The target was Wall-associated receptor kinase-like 15 from Quercus suber.

Target sequence: MIPYPLSTGPSCGDPNYFSFNCNTTSGQVSFIAPSGTYRVASIDPDTRSFLIQVNDRGNPRLNHSLPFNLTSPRNFSTEVTDEVEIVWKPPREPICNTSANCNDWSHSTCKSARDGKRRCLCTFSYRWDGAMLKCRKG

Starting nanobody, numbered sequentially like the target: QVQLVESGGALVQPGGSLRLSCAASGFTSDIIVARWYRQAPGKEREWVAGMYVKVGEASYEDSVKGRFTISRDDARNTVYLQMNSLKPEDTAVYYCNVVSDDEYWGQGTQVTVSS

In silico complex, binder last:
């Protein structure tokens, strides 16, 4: 189980974060990039980051339209490392189909958002905090 | 049951063009990414191009940018690599790679760029 917004399928997480695959037998999570498939060594939801194993393949190529960035590109000609850190952009409000989908998201209601999807948008006087994953006053 | 079959490899003169095809069959899960790799004699296999299928945005290795284009035809379940302005250093076996529930590889197609 990987943390919201990260996604291993169309029915979980946020669709813009659907870049992961999970081996159902071993439980191993992989990050799927245009340049390769990389084993995920760890995920830290507090810093919105994960480590991938690159094993001499150099830095992964990432898609600009997707919410993933390298923390700091590594120079493999001067530094030996097996892992690279990737951060994800704070997500938008959670996707919803019914009002019940927003029950876990206090101070929100399921409405149509500007991106053409239904999302748990914050109610009056509250603003979405994607870093804290909640609606906050102010 | 899942099969990837590459075609379109040929002998071509420098400056020429080729279009490689990768026919995919037997998939029961959504395809996440499609990629092309190549391996020249005596060298390690290297990534050439890739695209997230759902988003449609492509990425390329620096040496092929502007010359190669990866694309997909959903109706035919086929991935293409259009190669223009071919150079002798593009000579390699080209491999199709697809990730869905698992990672799949084709058997390769030979591209030779020589006068």
């Amino acid at each position: 189980m990987i943390p919201y917004p990260l996604s291993t399928g169309p029915s979980c997480g946020d669709p813009n974060y659907f870049s992961f695959n999970c081996n159902t037998t071993s439980g191993q999570v992989s990050f799927i990039a245009p340049s390769g498939t990389y084993r995920v060594a760890s995920i830290d939801p507090d810093t919105r980051s994960f480590l991938i194993q690159v094993n001499d393949r150099g830095n992964p190529r990432l898609n600009h339209s997707l919410p993933f960035n390298l923390t700091s590109p590594r120079n493999f000609s001067t530094e030996v490392t097996d892992e690279v850190e990737i951060v994800w952009k704070p997500p938008r409000e959670p996707i919803c189909n019914t009002s019940a989908n927003c029950n876990d998201w206090s101070h929100s209601t399921c409405k149509s958002a500007r991106d053409g999807k239904r999302r748990c948008l914050c109610t009056f006087s509250y603003r979405w905090d994607g870093a804290m994953l909640k609606c906050r006053k102010g | 049951q899942v099969q990837l079959v590459e075609s379109g490899g040929a002998l071509v003169q420098p400056g020429g063009s080729l279009r490689l095809s990768c026919a995919a069959s037997g998939f029961t899960s959504d395809i996440i990414v499609a990629r092309w790799y190549r391996q020249a004699p005596g060298k390690e296999r290297e990534w050439v191009a890739g695209m997230y299928v759902k988003v449609g945005e492509a990425s390329y290795e620096d040496s092929v940018k502007g010359r190669f284009t990866i694309s997909r035809d959903d109706a035919r379940n086929t991935v293409y690599l259009q190669m223009n302005s071919l150079k002798p250093e593009d000579t390699a076996v080209y491999y199709c790679n697809v990730v869905s529930d698992d990672e799949y590889w084709g058997q390769g197609t030979q591209v030779t760029v020589s006068s």

All structures and binding outcomes were computed predictions, with none measured experimentally.

## Val55 and Val99

The mutant combining Val55 to Ser with Val99 to Thr scored below the starting design. In CDR2, Ser55 lost the valine's marginal contact with target Ser65 and Leu66. In CDR3, Thr99 still packed against target Ile32 and added a hydrogen bond to target Thr37. However, binder Tyr52 stopped packing against target Ile32 and Ala33, which may have outweighed that bond.

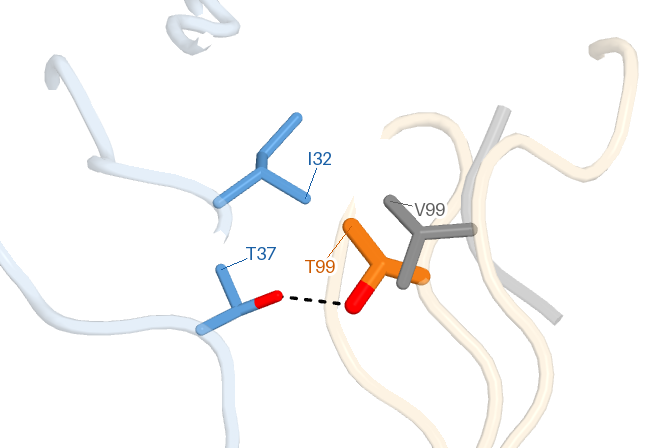
Val99 to Thr beside target Ile32 and Thr37, with the old side chain gray, the new one orange and target residues blue. These views use one predicted model apiece and draw its polar contacts as dashes; the discussion ignores those that don't recur across predictions.

## Arg35, Ser59 and Asp102

Predicted affinity decreased with Arg35 to Thr, Ser59 to Phe and Asp102 to Leu. Arg35, in CDR1, had hydrogen bonded to the target backbone at Ala33, Pro34 and Gly36, and to Thr37. Threonine is probably too short to maintain this network. The nanobody adopted a different pose, with Phe59 against target Phe124 and Tyr126 instead of Pro34.

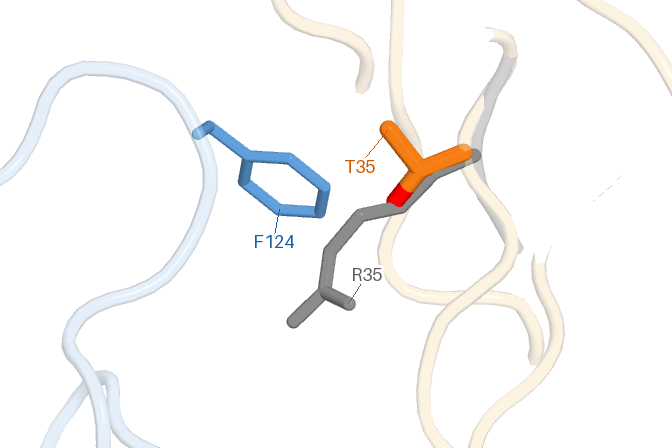
Arg35 to Thr near target Phe124, with the old binder laid onto the new pose.

## Arg35, Ser59 and Ser100

Arg35 to Trp, Ser59 to Val and Ser100 to Thr together scored far below the starting design. No reliable pose emerged. Tryptophan lacks arginine's multiple hydrogen-bond donors, a plausible cause, although the other mutations also altered residues contacting the target, at Pro34 and Asn21.

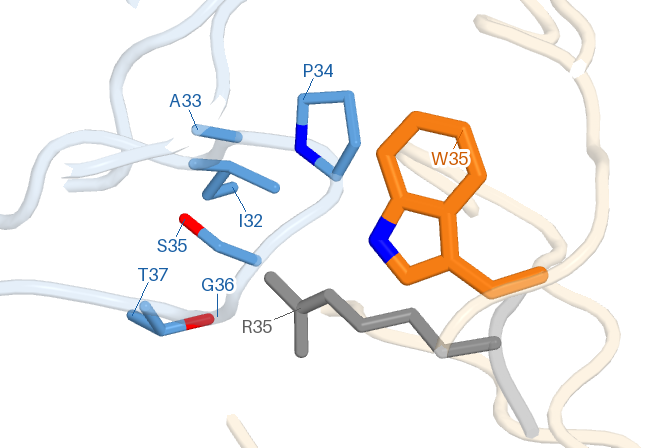
Arg35 to Trp with target Ile32 through Thr37.

## Glu57

Glu57 to Asn increased predicted affinity and became the running best. This CDR2 glutamate had packed against target Asn63 and hydrogen bonded to Ser65. Asparagine kept a bond to Ser65 and packed against target Leu66, while binder Tyr52 traded its contact with target Asn63 for a hydrogen bond to Ser19. A shorter, neutral amide apparently suited this uncharged stretch of loop.

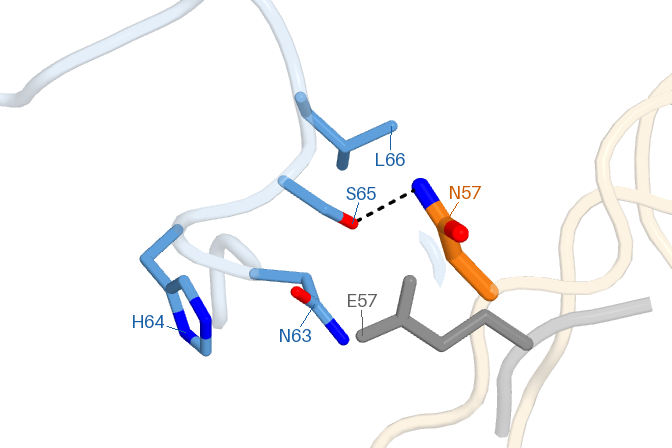
Glu57 to Asn beside target Asn63, His64, Ser65 and Leu66.

## Thr28 and Ser29

With Thr28 to Asp and Ser29 to Phe, the mutant scored far below the running best. Neither CDR1 position contacted the target consistently, before or after. Elsewhere, binder Tyr52 lost its bond to target Ser19, and binder Asn57 its packing against target Leu66. Direct contacts did not explain so large a decrease, though a change in loop shape might.

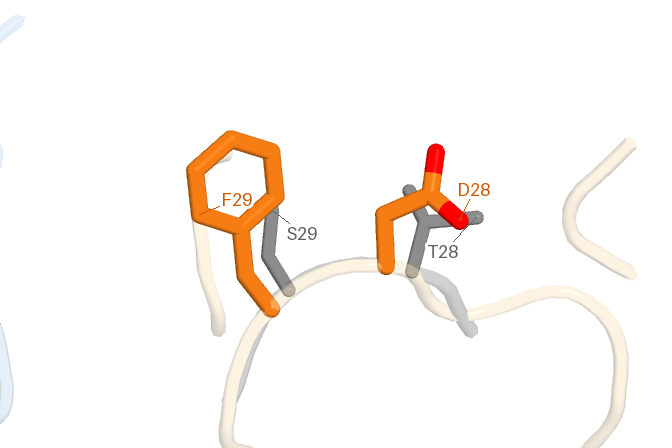
Thr28 to Asp and Ser29 to Phe, with no target residue close enough to draw.

## Val33

Val33 to Ile decreased predicted affinity. The larger CDR1 side chain retained contact with target Ile32 and reached Pro34. However, binder Asp30 lost contact with target Pro10, and binder Tyr52 with target Ser19, suggesting that the extra carbon unsettled neighbouring residues.

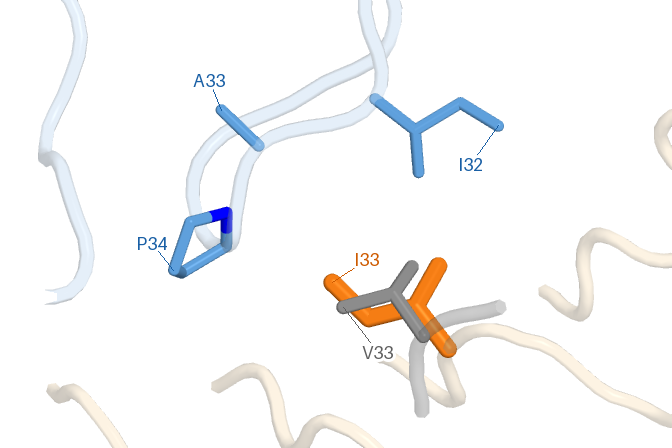
Val33 to Ile against target Ile32, Ala33 and Pro34.

## Val33 again

Val33 to Phe scored far below the running best. The complex could not be modelled with confidence. The space against target Ile32, which had held valine or isoleucine, was probably too tight for an aromatic ring.

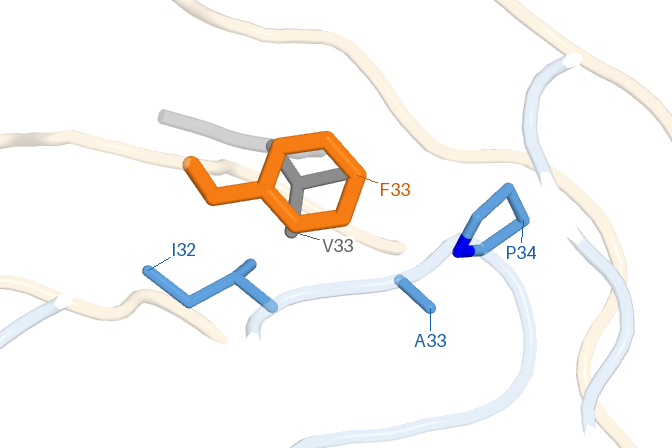
Val33 to Phe near target Ile32, Ala33 and Pro34.

## Val33 and Lys54

Pairing Val33 to Ile with Lys54 to Met increased predicted affinity, and both were carried forward. Ile33 again packed against target Ile32 and Pro34. In CDR2, Lys54 had only grazed target Phe18, whereas methionine packed against Pro10, Pro15 and Phe18. Because Ile33 alone had been unfavourable, the gain pointed to Met54, whose flexible, uncharged side chain suits these nonpolar rings.

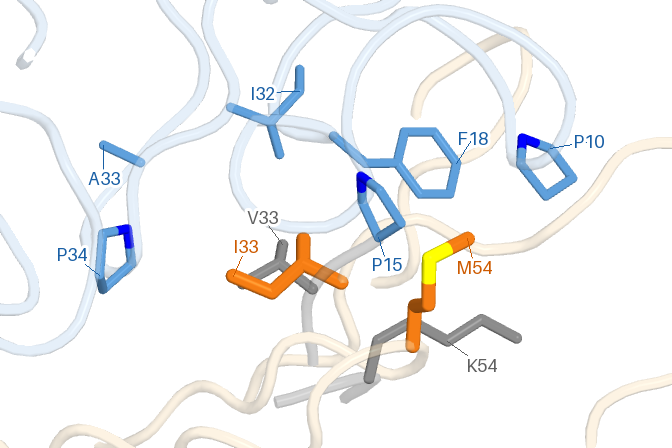
Val33 to Ile and Lys54 to Met, with target Pro10, Pro15, Phe18, Ile32 and Pro34.

## Tyr52, Asp102 and Glu103

A large decrease in predicted affinity followed Tyr52 to Asp, Asp102 to Asn and Glu103 to Asp. No dependable pose remained. Tyr52 had packed against target Ser19, Ile32, Pro34 and Leu66 and hydrogen bonded to the backbone of that isoleucine. Placing a small charged group on this largely nonpolar surface was the likeliest cause, since the two CDR3 residues had made only marginal contacts.

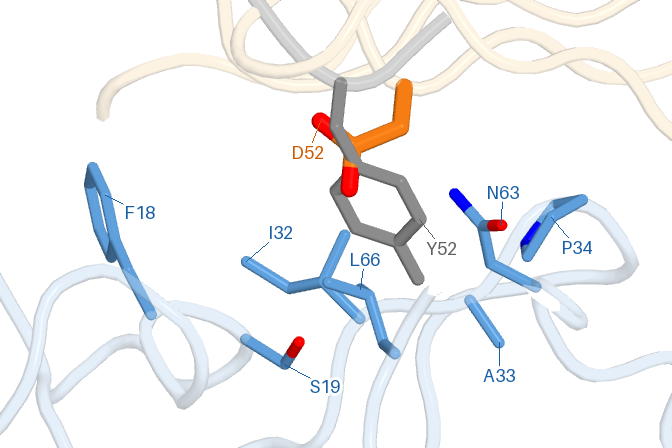
Tyr52 to Asp among target Ser19, Ile32, Pro34 and Leu66.

## Ala34, Gly56 and Asp101

The mutant carrying Ala34 to Val, Gly56 to Ser and Asp101 to Ser scored above the running best and replaced it. Binder positions 34 and 56 remained without stable target contacts, and Ser101 only brushed target Asn21, as aspartate had. Binder Asn57 gained a hydrogen bond to target Asn63. The benefit was probably indirect and could not be assigned to one mutation.

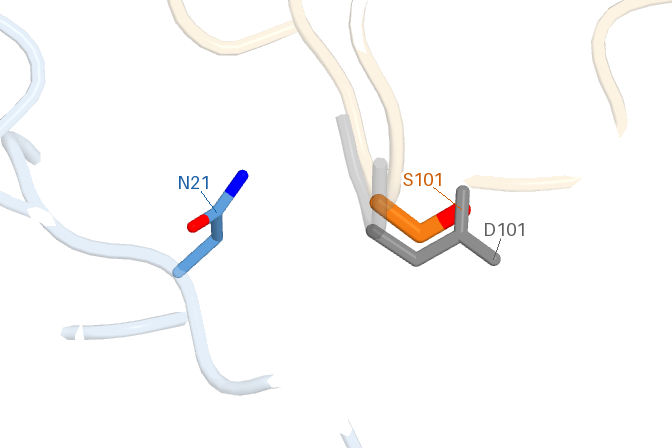
Asp101 to Ser near target Asn21.

## Glu103

Glu103 to Tyr sharply decreased predicted affinity. In the running best, this CDR3 glutamate hydrogen bonded to target Thr37, whereas the mutant had no credible pose. A carboxylate readily accepts a bond from threonine's hydroxyl, and the bulky ring may have been unable to substitute.

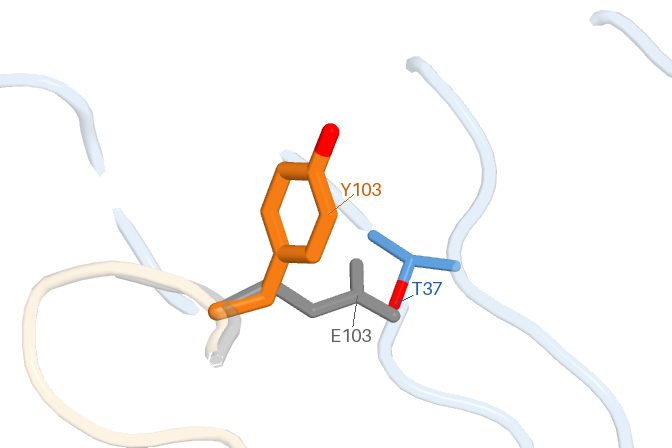
Glu103 to Tyr near target Thr37, with the mutant laid onto the earlier pose.

## Asp30 and Glu103

Asp30 to Val with Glu103 to His scored below the running best. In CDR1, Val30 kept the contact with target Pro10 and added Phe18. His103 packed against target Thr37 without hydrogen bonding to it. As with tyrosine, losing the carboxylate may have been costly, although the effect of Val30 was not separated.

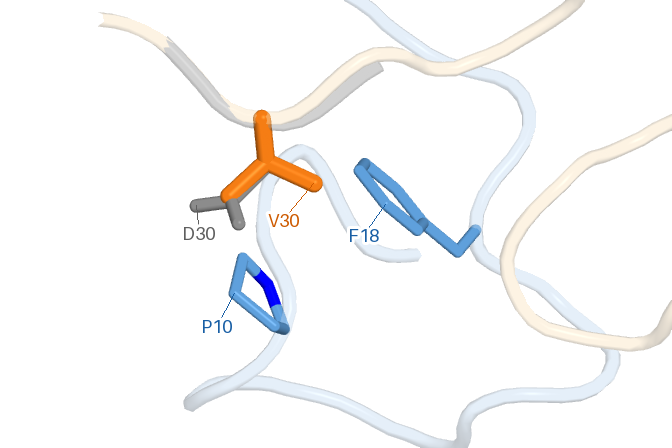
Asp30 to Val beside target Pro10 and Phe18.

## Ile31 and Gly50

Predicted affinity decreased greatly with Ile31 to Val and Gly50 to Arg. The binding pose became uncertain. Ile31 had lightly touched target Phe18, and Gly50 target Pro34. Arginine was the more drastic change and probably crowded that proline, which was already flanked by binder Trp47 and Tyr52.

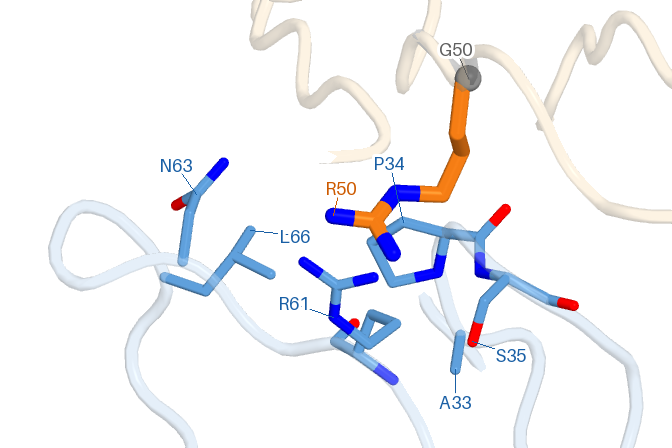
Gly50 to Arg near target Pro34, Arg61 and Asn63, with the mutant laid onto the earlier pose.

## Arg35 and Asp102

Arg35 to Lys, together with Asp102 to Thr, scored far below the running best. Lysine kept the backbone bonds to target Ala33 and Pro34 but lost those to Gly36 and Thr37, and binder Tyr37 and Trp47 lost contacts with target Ser35. Binder position 102 had no lasting target contact in either form. Positive charge alone thus seemed insufficient to replace arginine's broad guanidinium group.

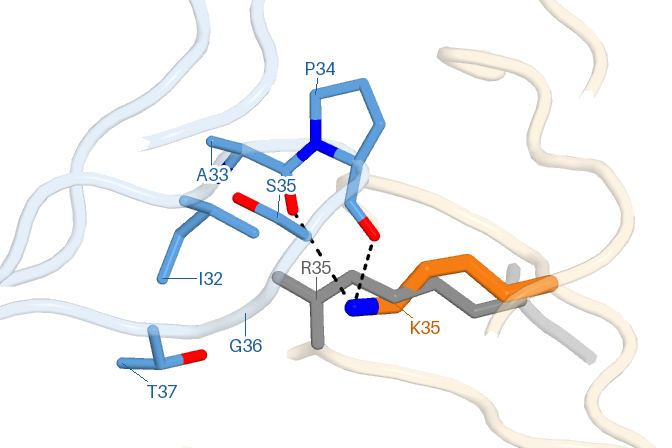
Arg35 to Lys along target Ile32 through Thr37.

## Ile31, Ile32 and Val99

The binder mutations Ile31 to Trp, Ile32 to Leu and Val99 to Met produced a large decrease in predicted affinity. Trp31 made no consistent contact, and Leu32 and Met99 both lost their predecessors' packing against target Ile32. Binder Met54 also lost target Pro15. The original beta-branched side chains may have fitted the target's isoleucine better, though no mutation was isolated.

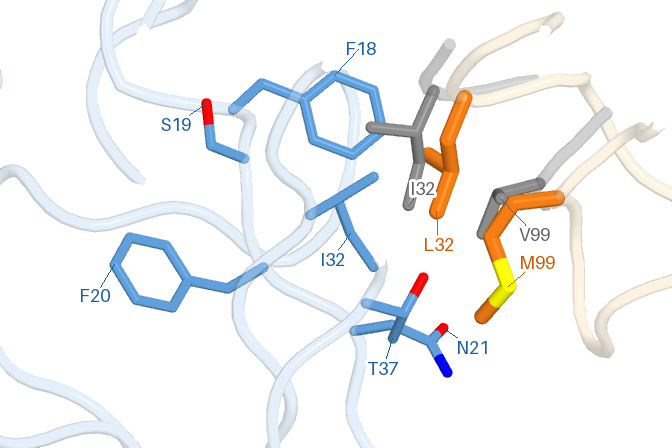
Binder Ile32 to Leu and Val99 to Met, with target Phe18, Asn21, Ile32 and Thr37.

## The final design

The best design retained Val33 to Ile, Ala34 to Val, Lys54 to Met, Gly56 to Ser, Glu57 to Asn and Asp101 to Ser. It scored far above the starting design, with a confidently predicted interface.

Final sequence: QVQLVESGGALVQPGGSLRLSCAASGFTSDIIIVRWYRQAPGKEREWVAGMYVMVSNASYEDSVKGRFTISRDDARNTVYLQMNSLKPEDTAVYYCNVVSSDEYWGQGTQVTVSS

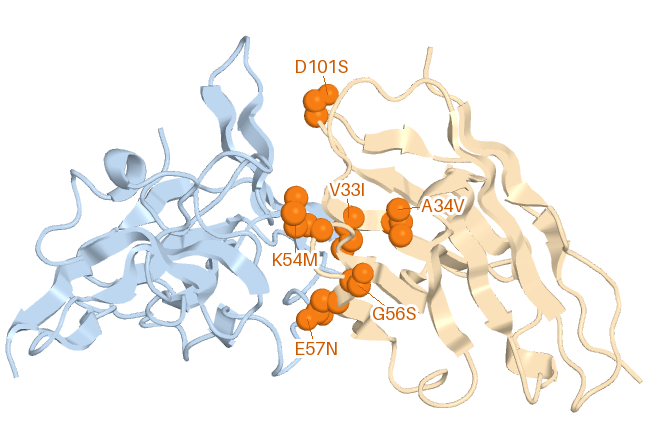
The final complex, with the target pale blue, the binder pale orange and side chains differing from the start as orange spheres.

The predictions favoured a binder that gripped target Ile32 through Thr37. Arginine at binder position 35 supplied the backbone hydrogen bonds, supported by framework Tyr37 and Trp47. Aromatic Tyr52 and beta-branched residues at binder positions 32, 33 and 99 covered target Ile32. Around this core, the predictions favoured nonpolar Met54 against target Pro10, Pro15 and Phe18, neutral Asn57 beside target Asn63 and Ser65, and Glu103 bonded to target Thr37.

They disfavoured aromatic rings at binder positions 33 and 103. Combined mutants also argued, less directly, against replacing Arg35 or Tyr52, enlarging Gly50, or assuming that non-contacting CDR1 residues could be changed freely.